Side-chain replacements in a nanobody against a DUF952 domain-containing protein

The starting design is a 122-residue nanobody that sits against its target, a DUF952 domain-containing protein, mainly through CDR3, with CDR1 alongside. All structures and binding effects described here are computed predictions rather than measurements.

Target sequence: MGLIIHIAHPEHWQTAQTQGEYRPEGLEVEGFIHCSTVEQVIQVANAFYRGQHGLVLLVIDMERVRSPIKVEPPIHPNPEQADSVAEEQYPHIYGSLNLDAIVQVVDFSPNANGTFTLPAALKSV

Starting design: QVQLVESGGGSVQAGGSLRLSCAASGSTFFIKTMGWYRQAPGKQRELVAAITSRGSTNYADFVKGRFTISRDNAKNTVYLQMNSLKPEDTAVYYCKAELSWGADTKYKPEYWGQGTQVTVSS

In silico complex, binder last:
């Protein structure tokens, strides 16, 4: 039990604050919200968010999330195929995110070279 | 970061077969699509076949059932079984991996292998 992290685009986070729940566009397309642990978030940021400004990290208390959470691989193979190799797993929230589960919102800007490092606010979590 | 290493290329007579392999390492959990491209000297690189993590395949028209792409997710390896080879299949064959995190991301990184030579003599 603990904290999970979601990288949010500014427009999705701004919309959530006015509507009272967080429903990023990807939730409607995929059926869940992509999250990571503190140990995973920078790898994700550098692979998929390089150079993007205005992002925020939503620090989420799993115990407060009302939607179901599954810890599973980020890209799923055919579910009928056996997979004997342990894959890196990520938390997925299957539904909208209630805002009262968010315990901290951290500004998340890239370095001058476009890469990200872990914000100081998260180094103690 | 994903690294791709191709193998299985070589020389073969027309009508023969080869099986190419591409082993992926690094951030492989994010790979959505892997595929094979080829480039003959003086020509543009062109798609041969692609396969998604869920097993959906796409083939170029010139393949016409001669090649089969497959994927072993446990080994992070994709294969191209090439049958009924023709001299016009002579090219350097490259493996590509396309990564995805989700629909909300704008950047979809792609990585290429070093290539493996396939030579088909008449």
């Amino acid at each position: 039990m603990g904290l999970i992290i979601h990288i949010a685009h500014p427009e999705h986070w701004q919309t959530a604050q006015t509507q009272g729940e967080y429903r990023p566009e990807g939730l409607e397309v995929e059926g869940f919200i992509h999250c990571s642990t503190v140990e995973q978030v920078i790898q994700v940021a550098n692979a998929f968010y390089r150079g993007q400004h205005g992002l925020v990290l939503l620090v989420i208390d799993m115990e407060r999330v009302r939607s179901p959470i599954k810890v599973e691989p980020p890209i799923h193979p055919n579910p009928e195929q056996a997979d004997s190799v342990a894959e890196e797993q990520y938390p997925h929230i299957y539904g909208s995110l209630n805002l009262d589960a968010i315990v901290q919102v951290v500004d998340f800007s890239p370095n001058a070279n476009g890469t990200f490092t872990l914000p100081a606010a998260l180094k103690s979590v | 970061q994903v690294q791709l290493v191709e193998s299985g290329g070589g020389s073969v007579q027309a009508g023969g077969s080869l099986r190419l392999s591409c082993a992926a390492s690094g951030s492989t959990f994010f790979i959505k699509t892997m595929g094979w491209y080829r480039q003959a000297p003086g020509k543009q690189r062109e798609l041969v076949a692609a396969i998604t993590s869920r097993g959906s395949t796409n083939y170029a028209d010139f393949v016409k059932g001669r090649f089969t792409i497959s994927r072993d997710n446990a080994k992070n390896t994709v294969y191209l079984q090439m049958n009924s080879l023709k001299p016009e299949d002579t090219a350097v064959y490259y493996c590509k991996a396309e990564l995805s995190w989700g629909a909300d991301t704008k950047y979809k990184p792609e990585y290429w292998g070093q290539g493996t030579q396939v030579t088909v003599s008449s």

Numbering runs sequentially along each chain and follows no antibody scheme. The binder's Trp101 lies among the target's His34, Cys35, Val44, Phe48, Tyr49, Pro74 and Tyr90, a largely aromatic and nonpolar pocket. Leu99, Thr105, Tyr107 and Pro109 of CDR3 gather around target Phe48, as does Phe30 of CDR1. Binder Phe29 rests on target Pro74, Glu87 and Glu88, while binder Ala103 and Asp104 form hydrogen bonds with a more polar patch at target His9, Gly26 and Glu30. Each step is compared with the working design, the best one reached up to that point.

The first step is T105V, replacing a CDR3 threonine that lies against target Phe48 and Tyr49. The mutation is predicted to leave affinity about unchanged and is not kept. Valine contacts the same rings, while binder Phe29 loses its contact with target Pro74. The similar shapes of threonine and valine probably let either fill this space.

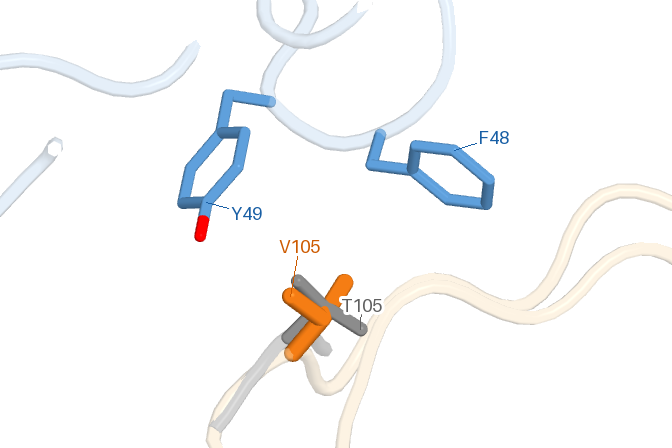
T105V beside target Phe48 and Tyr49, with the old side chain in gray, the new one in orange and the target's residues in blue. In every panel, a dashed line is a polar contact in that particular model; the text counts only contacts that most of the models share.

Y107H replaces the CDR3 tyrosine that rests on target Ala47 and Phe48. The predicted outcome is no real change in affinity, and tyrosine stays. Histidine only grazes target Phe48 and Gln52, which suggests that the tyrosine's closer packing contributes little.

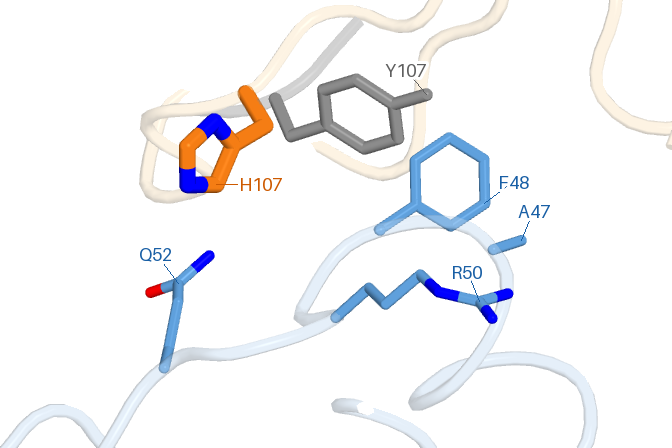
Y107H with target Ala47, Phe48, Arg50 and Gln52.

Y107N exchanges the same tyrosine for a small amide. This variant is modelled as binding about as well as the working design and is not adopted. Asparagine also just brushes target Phe48 and Gln52, and binder Asp104 gains a hydrogen bond to the backbone of target Glu25. An aromatic ring appears dispensable at position 107.

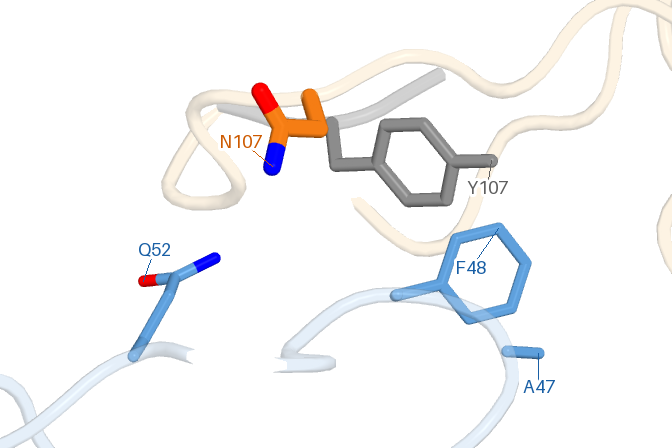
Y107N with target Ala47, Phe48 and Gln52.

W101R replaces the tryptophan that fills the pocket and hydrogen bonds through its backbone to target His34. The computed effect on binding is strongly negative, so tryptophan is retained. The variant cannot be placed reliably on the target, leaving no new contacts to inspect. A likely cause is the cost of burying a flexible, charged side chain where a broad ring system lay against nonpolar walls.

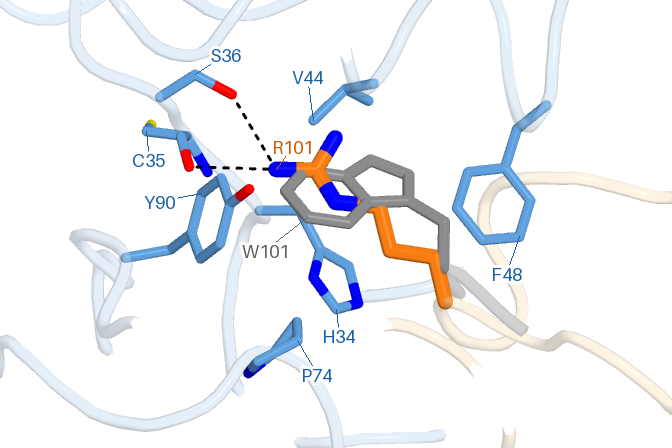
W101R with target pocket residues including His34, Val44, Phe48, Pro74 and Tyr90.

The next step combines S27G/D104E/Y107W. Binder Ser27 lightly touches target Gln43, and binder Tyr107 rests on target Ala47 and Phe48. Binder Asp104 bonds to target His9 and Gly26 while sitting near the like charge of target Glu25. Together the mutations compromise predicted affinity, and none is kept. Gly27 has no stable contact, Glu104 preserves the hydrogen bonds and adds packing against target Pro24, and Trp107 only skims target Ala47, Phe48 and Arg50. Glycine may loosen CDR1, or the larger side chains may fit poorly, but the loss cannot be assigned to any one replacement.

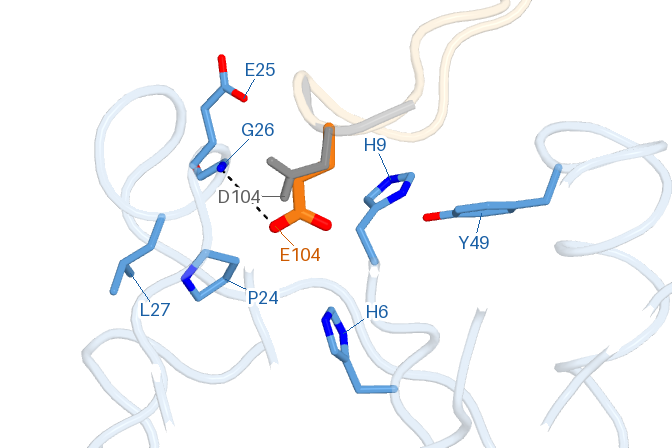
D104E with nearby target residues including His9, Pro24, Glu25 and Gly26.

W101L puts a smaller, aliphatic side chain in place of the pocket tryptophan. The predicted outcome is a loss of affinity, and the working design stands. Leucine reaches only target His34 and Phe48 and lacks the backbone hydrogen bond, while binder Ala103 stops packing against target Glu30. Nonpolar character alone seems insufficient, probably because the pocket also rewards the size and flatness of the indole ring.

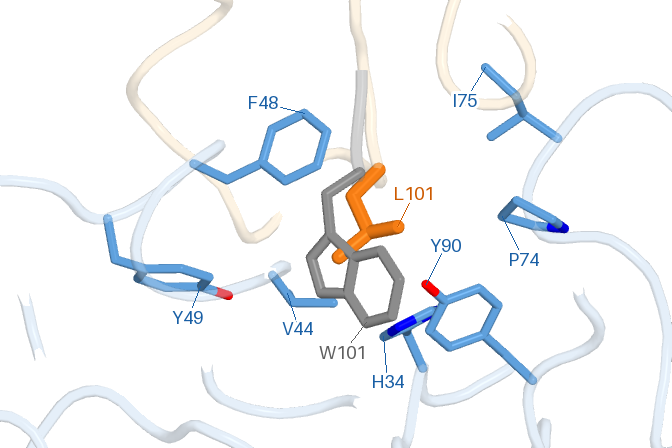
W101L among target His34, Val44, Phe48, Tyr49, Pro74, Ile75 and Tyr90.

S100L changes a CDR3 serine in marginal contact with target Phe48 and Ile75. The variant is predicted to be a weaker binder than the working design and is dropped. Leucine makes the same marginal contacts, and binder Phe29 comes away from target Pro74. That contact also disappears with T105V at no evident cost, so the contacts do not explain this result.

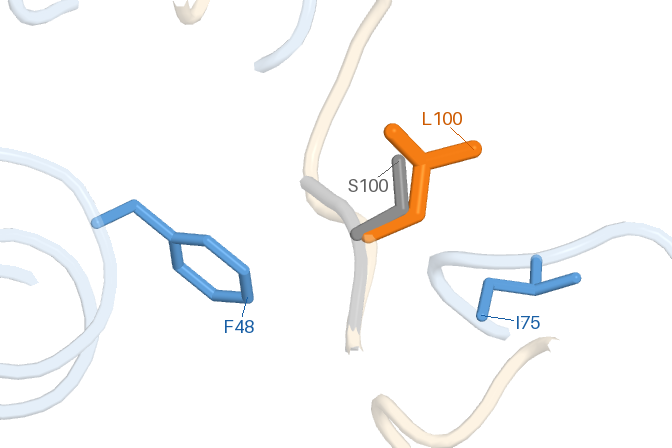
S100L with target Phe48 and Ile75.

S53K alters a CDR2 serine that skirts the target loop from Ile75 to Asn78. The modelled effect on binding is positive, and Lys53 enters the working design. The lysine lies along target Ile75 and Pro77, hydrogen bonds to the Ile75 backbone, makes a backbone-to-backbone bond with Asn78 and forms a salt bridge with Glu87. Its long aliphatic stem and charged tip plausibly suit a nonpolar stretch of loop with an acid nearby. Elsewhere, binder Asp104 is no longer close to target Glu25, and the packing of binder Phe29 on target Pro74 and of binder Thr105 on target Phe48 is lost.

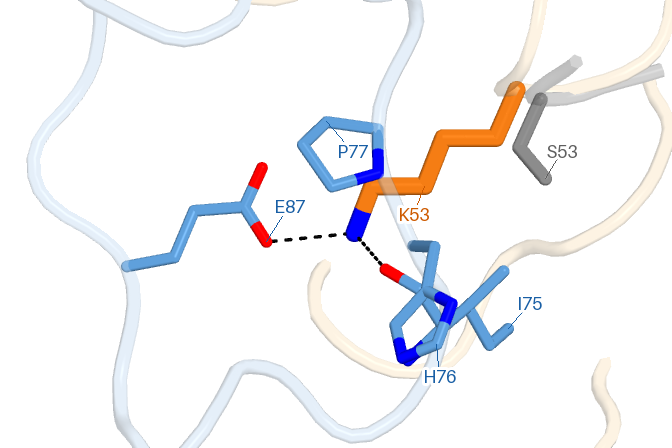
S53K with target Ile75, His76, Pro77 and Glu87.

P109Y replaces the proline near the end of CDR3 that sits against target Phe48. The mutation severely compromises predicted affinity, so proline remains. No dependable bound arrangement emerges for this variant. Proline restricts the backbone and may hold CDR3 in shape, or tyrosine may simply be too large for the site.

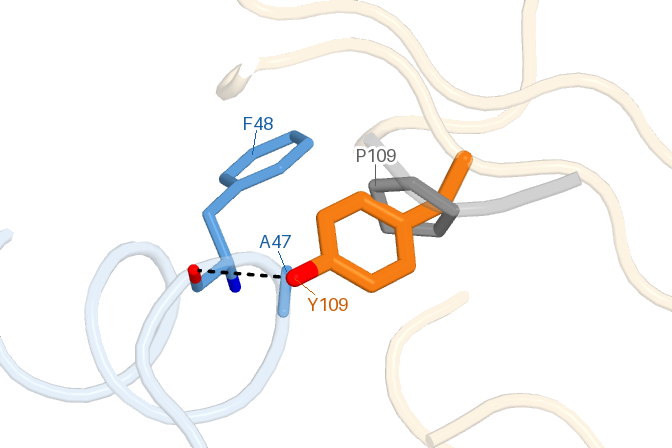
P109Y with target Ala47 and Phe48.

S27L changes a CDR1 serine that has no persistent target contact in the working design. The predicted outcome is a gain of affinity, and Leu27 is carried forward with Lys53. Leucine packs against target Gln43. The likely benefit is its reach, since it covers a piece of helix surface that serine at most grazes and glycine does not engage.

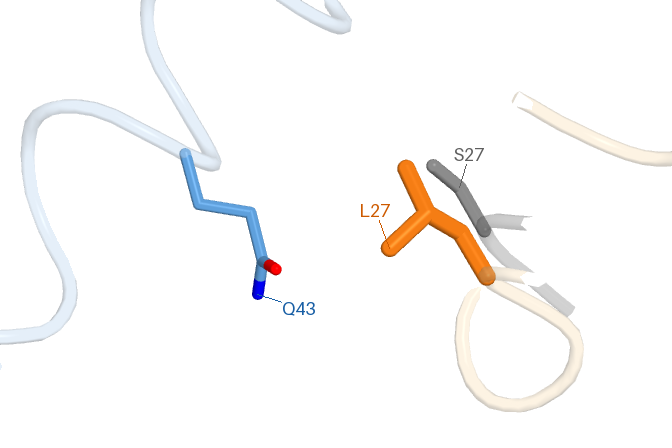
S27L with target Gln43.

S100R/G102S/T105V makes three replacements in CDR3. Beforehand, Ser100 brushes target Phe48 and Ile75, Gly102 brushes target Glu30 and His34, and Thr105 lies against target Tyr49. The variant is computed to be a stronger binder than the working design, and all three are kept. Arg100 remains in marginal contact, Ser102 packs against target His34, and Val105 covers both target Phe48 and Tyr49. Binder Trp101 also gains a hydrogen bond to target Tyr49. A closer fit around the pocket may account for the gain, but no single replacement can be credited. T105V alone is neutral in the starting design, and the other two are not tested separately.

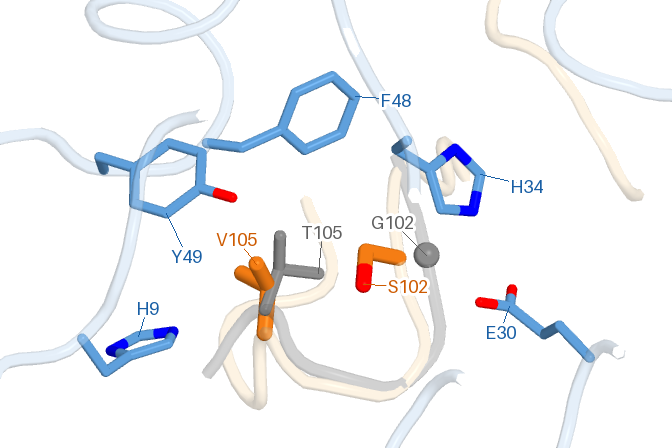
T105V and G102S with target His9, Glu30, His34, Phe48 and Tyr49.

K32L replaces a CDR1 lysine that leans on target Ile75. The predicted effect on binding is neutral, and lysine stays. Leucine keeps the same contact, suggesting that it depends on the aliphatic carbons both residues offer, with little need for the charge.

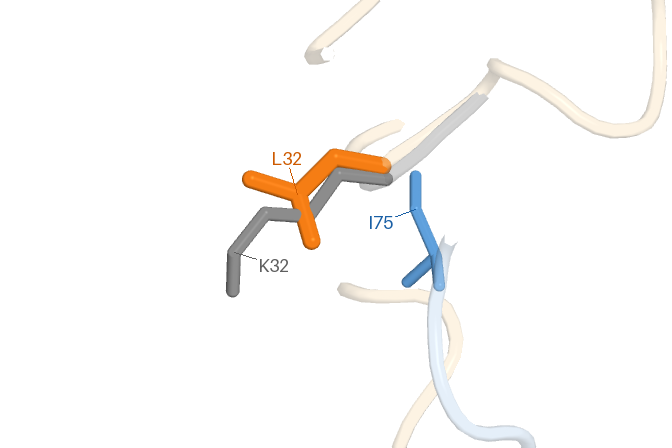
K32L with target Ile75.

W101L is now made in the updated working design, where the tryptophan has its hydrogen bond to target Tyr49 as well as its original pocket contacts. The mutation lowers predicted affinity and is set aside. Leucine touches target His34, Val44, Phe48 and Tyr49, but misses Cys35, Pro74 and Tyr90 and forms none of the tryptophan's hydrogen bonds. Binder Ser102 loses its packing on target His34, and binder Arg54 loses contacts with target Pro77 and Pro79, although binder Asp104 picks up target Pro24. The altered surroundings apparently cannot make up for an underfilled pocket.

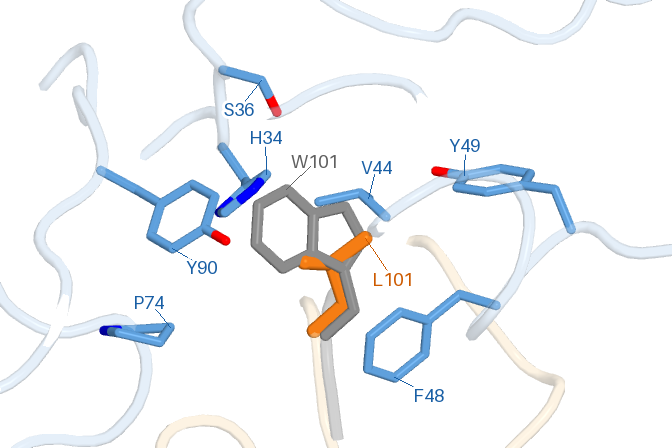
W101L with target residues including His34, Val44, Phe48, Tyr49, Pro74 and Tyr90.

F29V shortens a CDR1 side chain that now rests on target Pro74, Glu88 and Tyr90. The predicted outcome is higher affinity, and the replacement joins the working design. Valine keeps target Pro74 and Glu88 but gives up Tyr90, while neighboring binder Phe30 regains contact with target Gln43. The smaller residue may let CDR1 settle into a position that suits Phe30 better.

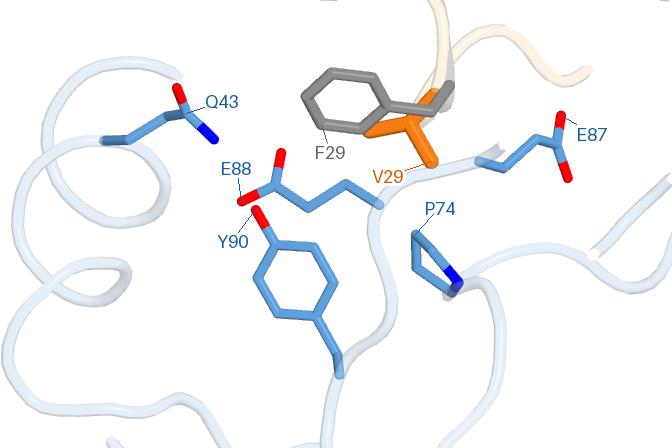
F29V with target Gln43, Pro74, Glu87, Glu88 and Tyr90.

F30I replaces that neighboring phenylalanine, which spans target Gln43, Phe48, Pro74 and Tyr90. This variant is predicted to be a far weaker binder than the working design, and phenylalanine is retained. Isoleucine holds only target Phe48 and Pro74, and binder Trp101 loses its hydrogen bond to target Tyr49. The flat ring probably bridges this surface and supports the adjacent pocket contacts in a way that a shorter, branched side chain cannot.

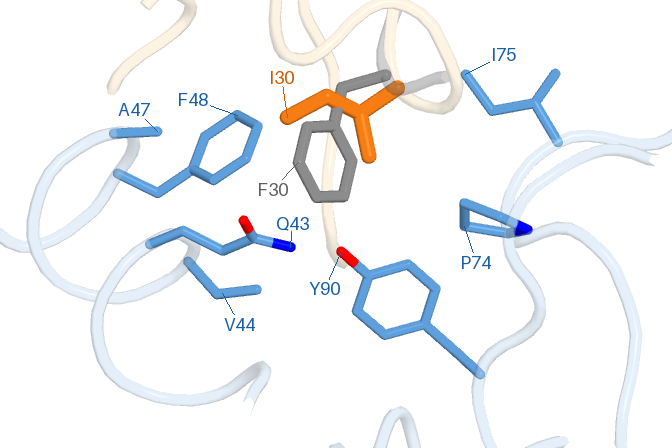
F30I with target residues including Gln43, Phe48, Pro74 and Tyr90.

The best design overall carries S27L/F29V/S53K/S100R/G102S/T105V. It is predicted to bind far better than the starting design, and its interface is modelled with confidence.

Final design: QVQLVESGGGSVQAGGSLRLSCAASGLTVFIKTMGWYRQAPGKQRELVAAITKRGSTNYADFVKGRFTISRDNAKNTVYLQMNSLKPEDTAVYYCKAELRWSADVKYKPEYWGQGTQVTVSS

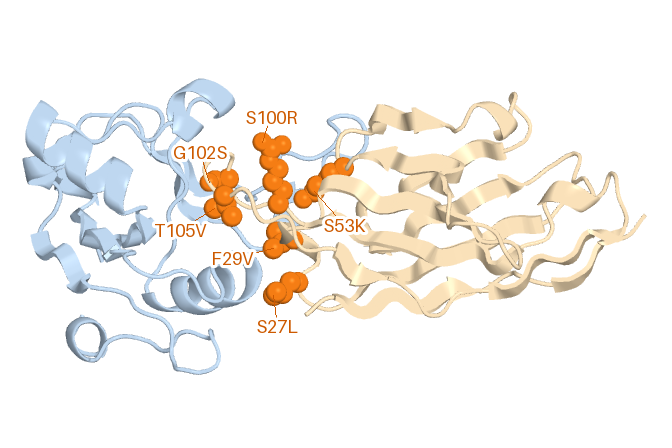
The final complex, with the target in pale blue, the binder in pale orange and the side chains that differ from the start as orange spheres.

Against this target, the predictions favor a binder built on tryptophan at 101, phenylalanine at 30 and proline at 109, all meeting target Phe48 together with binder Leu99. Around that core they favor a long, positively charged side chain at 53 to follow the target's Ile75 loop and reach Glu87, leucine at 27 to cover target Gln43, and a compact nonpolar residue at 29. Binder Arg100, Ser102 and Val105 are supported only as a set. The final model also has hydrogen bonds from binder Ala103 and Asp104 to the polar patch, from binder Arg54 to target Pro77 and Asn78, and from framework Arg71 and Asn73 to target Gln81, though no step isolates their value.

Binder position 107 tolerates histidine or asparagine, and position 32 tolerates leucine, with no predicted gain. The predictions argue against aliphatic substitutes for the rings at 30 and 101, arginine in the pocket, tyrosine in place of Pro109, leucine at 100 and the S27G/D104E/Y107W combination. They favor keeping the aromatic core intact and adding side-chain length where it reaches new target surface.